# Mutating a nanobody against the ribonuclease VapC

## The starting design

The target is the bacterial ribonuclease VapC, and the binder is a nanobody (VHH) of 113 residues. All structures and binding outcomes here are computational predictions, not experimental measurements.

Target sequence: MTVLADTSVWIDHWQRGNPRLAQLLEGSAVVIHPFVLGEIALGHVTARAEVLADLATLESPRVAEHDEVLALIERRRLWGRGIGWVDAHLLASALLDRIRLWTLDARLARVARELGAAA

Starting nanobody: DVQLQASGGGSVQAGGSLRLSCVASQNIDIFRALGWYRQVPGSQRERVALIYDDKIKYAGSVEGRFTISRDNAKNSIYLQMNNLKPEDSAVYYCRATGRRGYWGQGTQVTVSS

Structure prediction before any mutation:
């Protein structure tokens, strides 16, 4: 099953190593969302050029339209759950592409489980 | 589905030059990353050169000798290889990545001393 790893998983990997992510990368089972790439690009990134080049070679899921994400928020009552706009986009992409969202953020993970999209 | 066809390999003496070409069946503007990789038998495939978001990165072993380029009008990616060394001998593969990743068929480069 293909996994969409959010920013928290990537940061954890670079800081402490993440054996599960490393294994999934070896198996070509990880996709990167363009908005996750954007969050990483805005952050404090050690070896920035290397990291961004590596991420650019990964496949990406579909990006939901703005109104599709707004509709998802309303239909599934995602407001007030402590998740952000990027998180909502990740959930939408996971549902569109029928892939699993992996996050270390407990609030986002809980929402993903409720939607049947948790890794 | 996108097909990539690599060509331009061959045999050359050390110090020589070769130009590899990779032609895509679709517009290459849609890809976030365009690259060349190489592999010798018994080793892992190595990234040699990459274009991503209008930036270019080379493997240290080829920097200053190899140049990656693109021609969007011809749906083509190129690798100009100058001052070739015997250790550059390998099968070379092009790759294009956006939503999905696609590999070209390999083209053999052989550099004799």
């Amino acid at each position: 099953m293909t996994v969409l790893a959010d920013t928290s998983v990537w940061i954890d990997h670079w800081q402490r190593g993440n054996p599960r992510l490393a294994q999934l990368l070896e198996g070509s089972a990880v996709v990167i969302h363009p908005f996750v790439l954007g969050e990483i690009a805005l952050g404090h990134v050690t070896a920035r050029a290397e990291v961004l080049a590596d991420l650019a070679t990964l496949e990406s899921p579909r990006v939901a339209e703005h109104d599709e994400v707004l509709a998802l928020i309303e239909r599934r009552r995602l407001w007030g759950r402590g998740i952000g706009w990027v998180d909502a986009h990740l959930l939408a992409s996971a549902l569109l592409d029928r892939i699993r969202l992996w996050t270390l953020d407990a609030r986002l993970a809980r929402v993903a489980r409720e939607l049947g999209a948790a890794a | 589905d996108v097909q990539l066809q690599a060509s331009g390999g061959g045999s050359v003496q050390a110090g020589g030059s070769l130009r590899l070409s990779c032609v895509a069946s679709q517009n290459i503007d849609i890809f976030r990353a365009l690259g060349w990789y190489r592999q010798v038998p018994g080793s892992q495939r190595e990234r040699v050169a990459l274009i991503y978001d209008d930036k270019i990165k080379y493997a240290g072993s080829v920097e200053g000798r190899f140049t990656i380029s693109r021609d969007n009008a011809k749906n083509s990616i190129y690798l100009q290889m100058n001052n070739l060394k015997p250790e550059d001998s390998a099968v070379y593969y092009c790759r294009a990545t956006g939503r999905r990743g696609y590999w070209g068929q390999g083209t053999q480069v052989t550099v004799s001393s």

Numbering is sequential along each chain and follows no antibody scheme.

The nanobody sits on a target helix and the loop that follows it. From CDR2, Lys57 forms a salt bridge with target Glu50, Tyr52 rests on target Leu52, Ala53 and Ala56, and Leu50 touches target Ala53 and Thr57. Framework Arg47 pairs with target Asp54. In CDR1, Arg32 and Ala33 lie against target Ala56, and Arg32 hydrogen-bonds to target Ser60 and the backbone of Ala56 and Leu58.

CDR3 follows the helix end into the loop. Its Arg95 hydrogen-bonds to the backbone of target Thr57, Thr97 leans on target Thr57 and Leu58, and the Gly101 backbone bonds to target Glu59. Binder Arg99 pairs backbones with target Ser60 and makes a salt bridge with target Asp97, while lying against the like-charged target Arg62.

## T97I and R100H

With T97I and R100H in CDR3, the variant is much less likely to bind than the starting design, by the model. Binder Thr97 sat against target Thr57 and Leu58, while binder Arg100 only grazed target Glu59. The variant has no reliable placement on the target. Isoleucine may be too bulky for the threonine's spot, but the mutations cannot be judged separately.

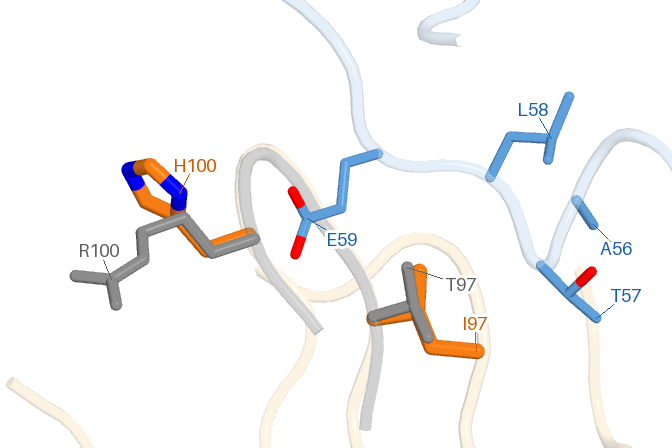
T97I and R100H near target Ala56, Thr57, Leu58 and Glu59, with old side chains in gray, new ones in orange and target residues in blue. Throughout, dashed lines are the polar contacts of just the one model drawn; the text follows the consensus of the predictions, so the two can differ.

## R99S and R100F

The model rates R99S with R100F as far less likely to bind than the start, and cannot place the variant with confidence. Serine, short and uncharged, cannot replace the salt bridge from binder Arg99 to target Asp97. That seems a likelier cause than losing the faint contact of binder Arg100, though the new phenylalanine could also interfere.

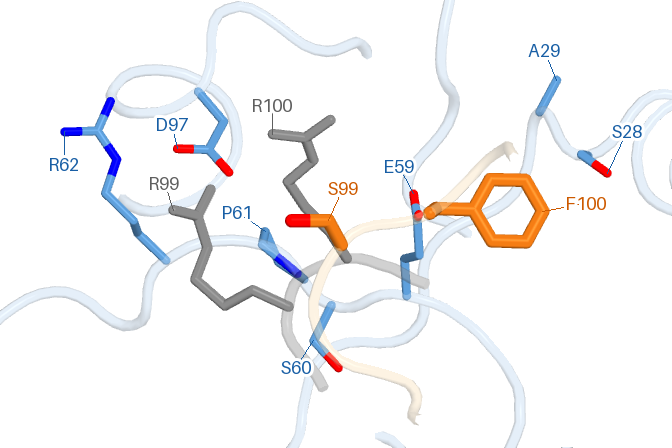
R99S and R100F, laid onto the earlier design's pose, near target Glu59, Ser60, Pro61, Arg62 and Asp97.

## I30S and K57I

Pairing I30S in CDR1 with K57I in CDR2 makes the nanobody more likely to bind, by the model, and this becomes the running best. Binder position 30 makes no lasting contact as either residue. Binder Ile57 gives up the salt bridge to target Glu50 but still lies against it, and also reaches target Ala49. Elsewhere, binder Arg99 adds a hydrogen bond to the target Ser60 backbone and contact with Pro61.

Nonpolar packing may be worth more here than an exposed charge pair, although I30S could contribute indirectly. Both mutations are carried forward.

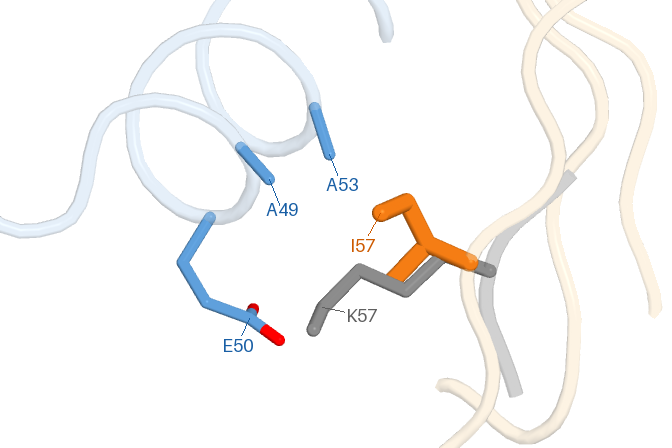
K57I beside target Ala49, Glu50 and Ala53.

## R32P and T97L

R32P and T97L together leave the design much less likely to bind than the running best, in the model's view. No dependable pose emerges. Proline cannot donate the hydrogen bonds that binder Arg32 made to target Ala56, Leu58 and Ser60, and it restricts the CDR1 backbone. Leucine may also crowd target Thr57, Leu58 and Glu59, where binder Thr97 fitted. Either could be responsible.

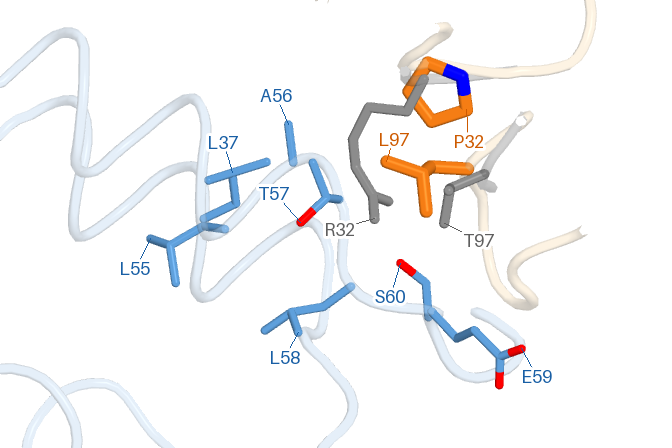
R32P and T97L, laid onto the earlier design's pose, near target Ala56, Thr57, Leu58, Glu59 and Ser60.

## R32Q and G98K

For R32Q with G98K, the model finds binding far less likely. Binder Gln32 keeps the packing and backbone hydrogen bond at target Ala56, but not arginine's bonds to target Leu58 and Ser60. In CDR3, Lys98 loses the backbone pairing that Gly98 had with target Ser60. Binder Thr97 also comes away from target Leu58 and Glu59, though binder Arg99 now leans on target Ser60. Both mutations appear to loosen the hold on the same target loop.

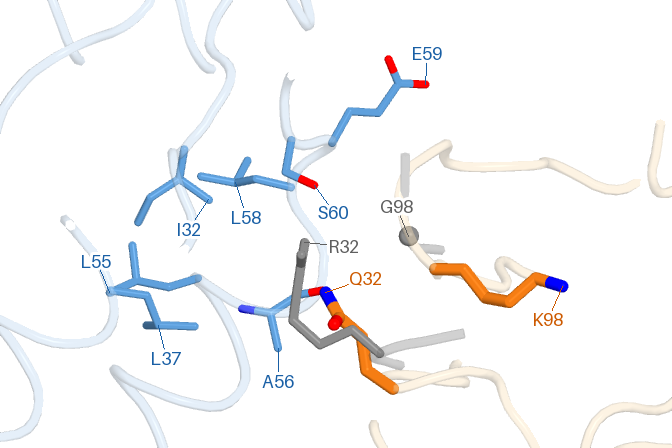
R32Q and G98K near target Ala56, Leu58, Glu59 and Ser60.

## R99L

On its own, R99L makes the nanobody much less likely to bind, by the model, and its position on the target becomes uncertain. Binder Arg99 lay along target Pro61 and Arg62, bonded to the Ser60 backbone and paired with Asp97. Leucine removes the repulsion from target Arg62, but also the salt bridge. The arginine's reach and polar contacts apparently outweigh the nearby like charge.

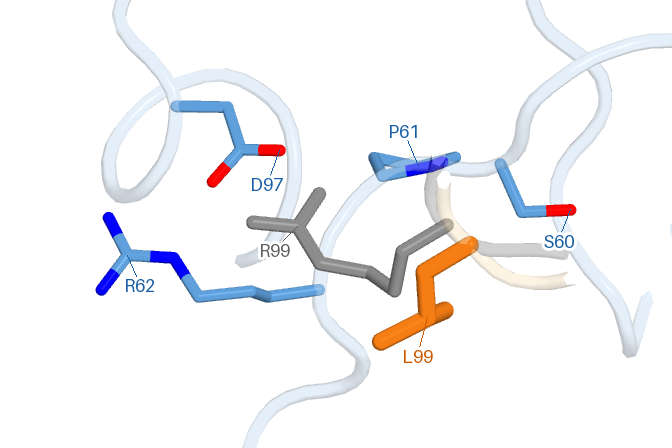
R99L beside target Ser60, Pro61, Arg62 and Asp97.

## D53F

The CDR2 mutation D53F gives a variant that is more likely to bind, by the model, and it is carried forward as the running best. Binder Asp53 had no stable partner, whereas Phe53 settles against target Leu37 and Ala56. A large nonpolar ring suits this hydrophobic patch, and covering it probably explains the gain.

Other contacts shift too. Binder Ala33 gains target Thr57 and Arg99 gains target Ser60, while binder Tyr52 leaves target Ala56 and Thr97 leaves target Leu58 and Glu59.

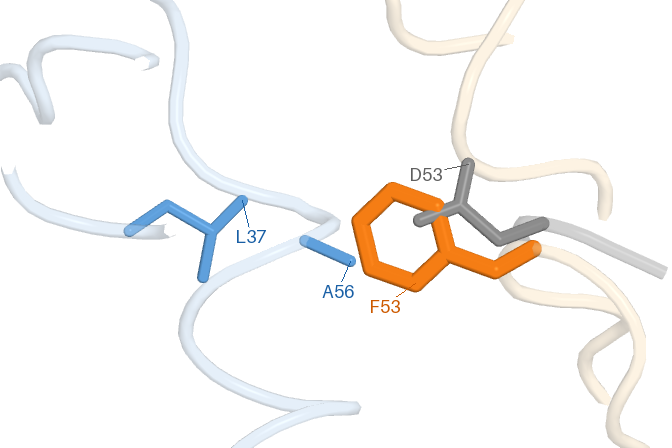
D53F beside target Leu37 and Ala56.

## R32Y and A33G

Combining R32Y and A33G in CDR1 yields a design the model considers far less likely to bind than the running best. It has no trustworthy pose. Tyrosine cannot reproduce arginine's spread of hydrogen bonds, and glycine removes the methyl group that touched target Ala56 and Thr57. How the cost divides between them is unknown.

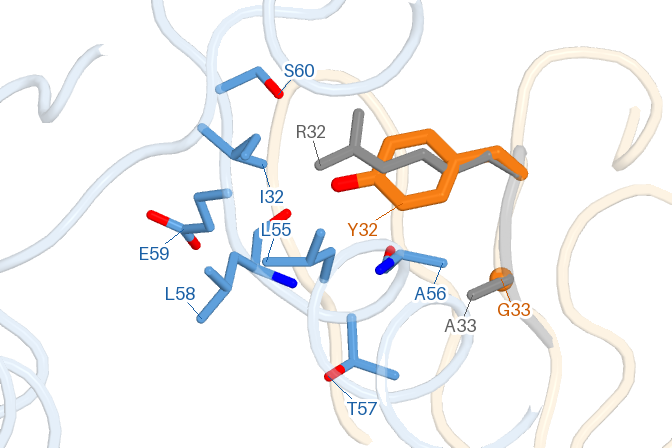
R32Y and A33G, laid onto the earlier design's pose, near target Ala56, Thr57, Leu58 and Ser60.

## L50S and R99E

With L50S and R99E, binding is much less likely, by the model, and the variant finds no convincing seat on the target. Serine takes away the nonpolar bulk that binder Leu50 laid on target Ala53 and Thr57. Binder Glu99 might attract target Arg62, but it would repel the former partner, target Asp97. Any benefit from that attraction is not enough in this combination.

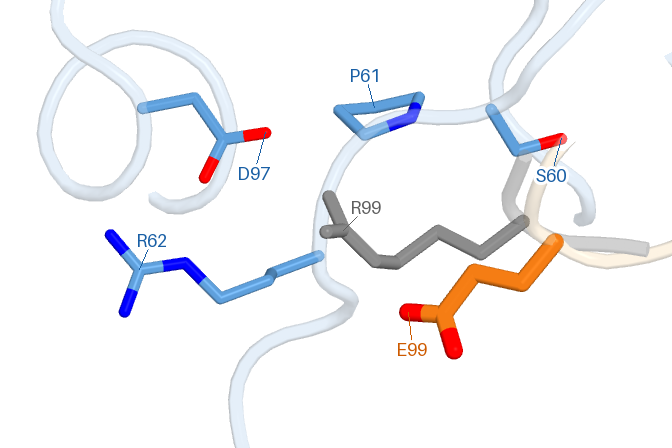
R99E beside target Ser60, Pro61, Arg62 and Asp97.

## F53D and T97V

The variant carrying F53D and T97V is less likely to bind, by the model. Restoring aspartate at binder position 53 gives up its contacts with target Leu37 and Ala56. Binder Val97, close to threonine in shape, still touches target Thr57. Binder Tyr52 regains target Ala56 and Ile57 reaches target Ala53, while binder Ala33 loses target Thr57. Undoing D53F could account for the decline, so valine's own effect remains unclear.

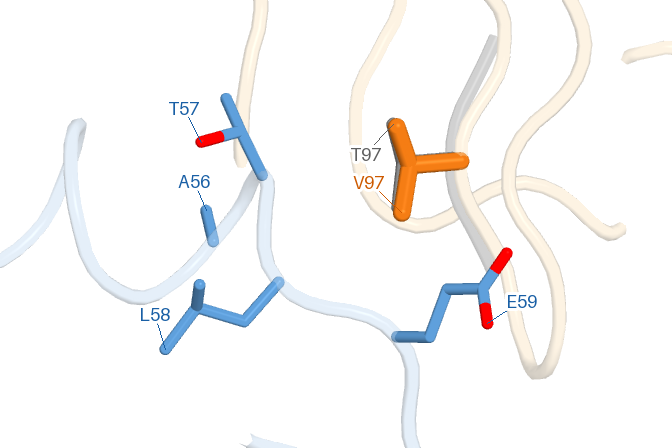
T97V near target Ala56, Thr57, Leu58 and Glu59.

## R32G

The single mutation R32G leaves the nanobody far less likely to bind than the running best, according to the model. Binder Gly32 keeps none of arginine's contacts with target Ala56, Leu58 and Ser60, and binder Arg99 stops packing against target Ser60. This isolates position 32, suggesting that arginine anchors CDR1 by donating hydrogen bonds to backbone carbonyls left free at the helix end.

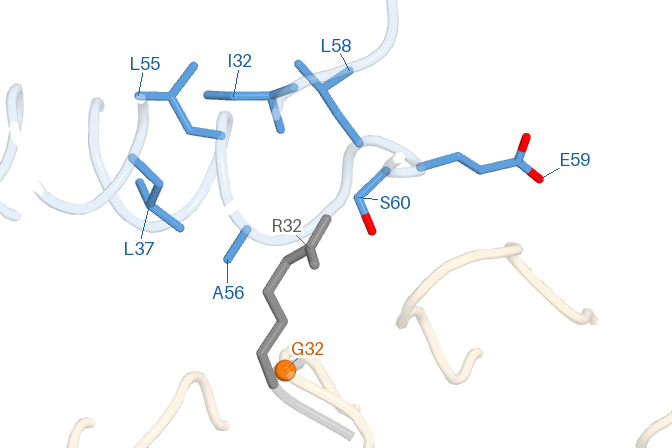
R32G near target Ala56, Leu58, Glu59 and Ser60.

## Y58L and R99S

Y58L in CDR2, together with R99S, makes binding much less likely in the model. Binder position 58 has no persistent target contact before or after. Binder Ser99 keeps the backbone pairing with target Ser60 but loses the packing along the loop and the salt bridge to target Asp97.

Along the helix, binder Tyr52 loses a hydrogen bond to the target Ala49 backbone and returns to target Ala56. Binder Phe53 leaves target Leu37, and binder Arg47 loses a salt bridge to target Glu50. The result fits a need for arginine at 99, though Y58L may also disturb CDR2.

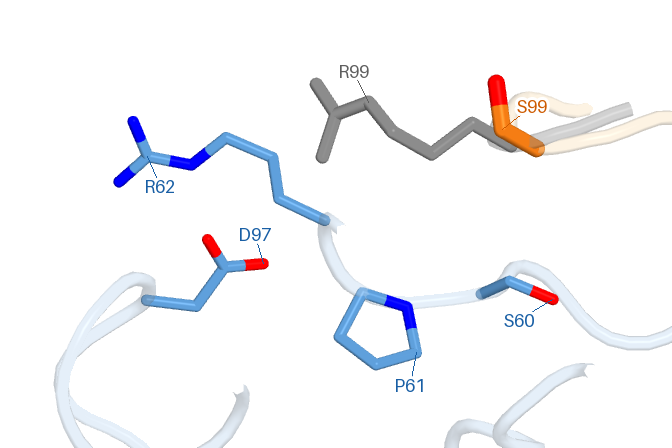
R99S beside target Ser60, Pro61, Arg62 and Asp97.

## G98A and R99K

The model judges G98A with R99K far less likely to bind. Binder position 98 only brushes the target as either residue. Binder Lys99 keeps the backbone pairing with target Ser60 and contact with Arg62, but forms no salt bridge to target Asp97. Binder Tyr52 also loses its hydrogen bond to target Ala49. Positive charge alone may not replace arginine's longer, forked tip, or alanine may strain a loop shape that glycine allows.

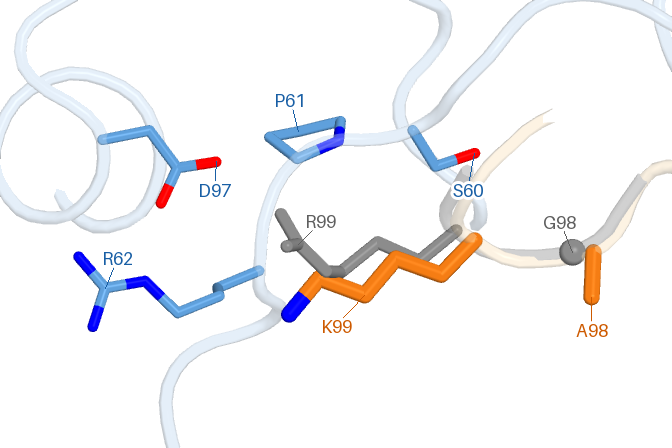
G98A and R99K near target Ser60, Pro61, Arg62 and Asp97.

## Y52R and F53Y

Changing CDR2 with Y52R and F53Y leaves the nanobody much less likely to bind, by the model. Binder Arg52 touches target Leu52 and Ala56, but lacks tyrosine's hydrogen bond to the target Ala49 backbone and its packing on Ala49 and Ala53. Binder Tyr53 holds no regular contact. Binder Ala33 also loses target Thr57, and binder Arg47 and Ile57 both lose target Glu50. Adding a charge and a hydroxyl probably suits this largely nonpolar surface poorly.

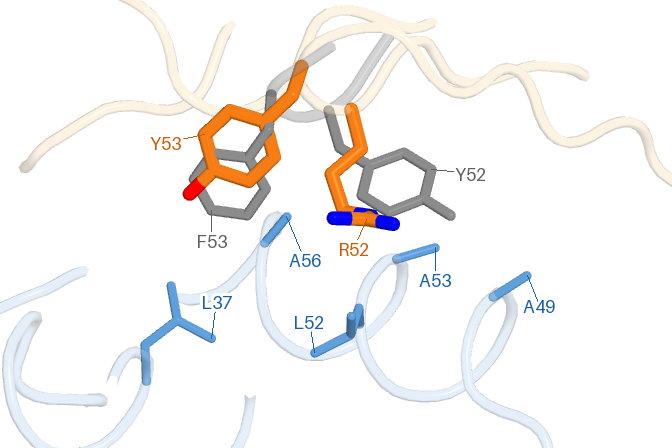
Y52R and F53Y near target Leu37, Ala49, Leu52, Ala53 and Ala56.

## I56V and G101A

I56V in CDR2 and G101A in CDR3 produce a variant that is more likely to bind, by the model, and both enter the running best. Binder position 56 stays out of regular contact either way. Binder Ala101 retains the backbone hydrogen bond to target Glu59 and adds packing against it. The methyl group may fill a small gap or steady CDR3, but an indirect effect of I56V cannot be excluded.

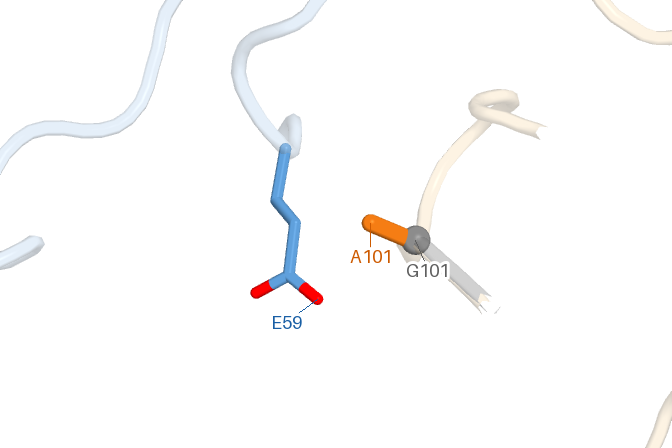
G101A beside target Glu59.

## F53V

By the model, F53V makes the design less likely to bind than the running best. Binder Val53 loses the contacts with target Leu37 and Ala56. Binder Tyr52 shifts onto target Ala56, giving up its hydrogen bond and packing at target Ala49. Valine is nonpolar but short, so this position seems to need reach as well as hydrophobicity.

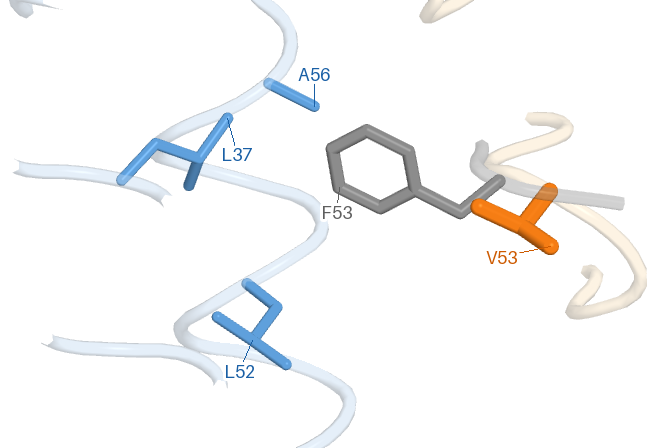
F53V near target Leu37, Leu52 and Ala56.

## The final design

The best design overall carries I30S, D53F, I56V, K57I and G101A. By the model, it is much more likely to bind than the start, and its interface is predicted with confidence.

Final nanobody: DVQLQASGGGSVQAGGSLRLSCVASQNIDSFRALGWYRQVPGSQRERVALIYFDKVIYAGSVEGRFTISRDNAKNSIYLQMNNLKPEDSAVYYCRATGRRAYWGQGTQVTVSS

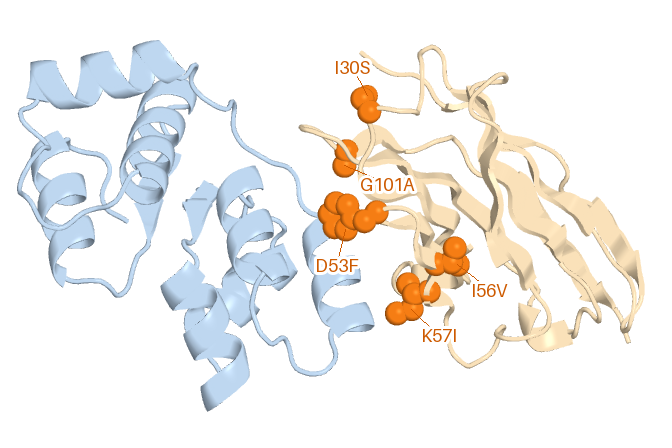
The whole final complex, with the target in pale blue, the binder in pale orange and the side chains that differ from the start as orange spheres.

## What this target wants from a binder

The predictions favor arginine at binder positions 32 and 99. Arg32 hydrogen-bonds to the target's helix end and Ser60, while Arg99 follows the target loop and pairs with Asp97. Replacing either one alone makes predicted binding much less likely.

Along the helix, the model prefers nonpolar cover. The clearest case is binder Phe53 on target Leu37 and Ala56, where aspartate and valine both fare worse. Binder Tyr52, Leu50, Ala33 and Ile57 extend that cover, though each was changed only alongside another mutation. Binder Arg47 and Arg95 supply polar contacts to target Asp54 and Thr57 and were never mutated.

In CDR3, the favored designs keep small residues close to the target: Thr97, Gly98 and, against target Glu59, Ala101. The predictions argue against losing either anchoring arginine or shrinking Phe53. More tentatively, they also discourage adding bulk at binder positions 97 and 98 or more polar side chains at 50, 52 and 53.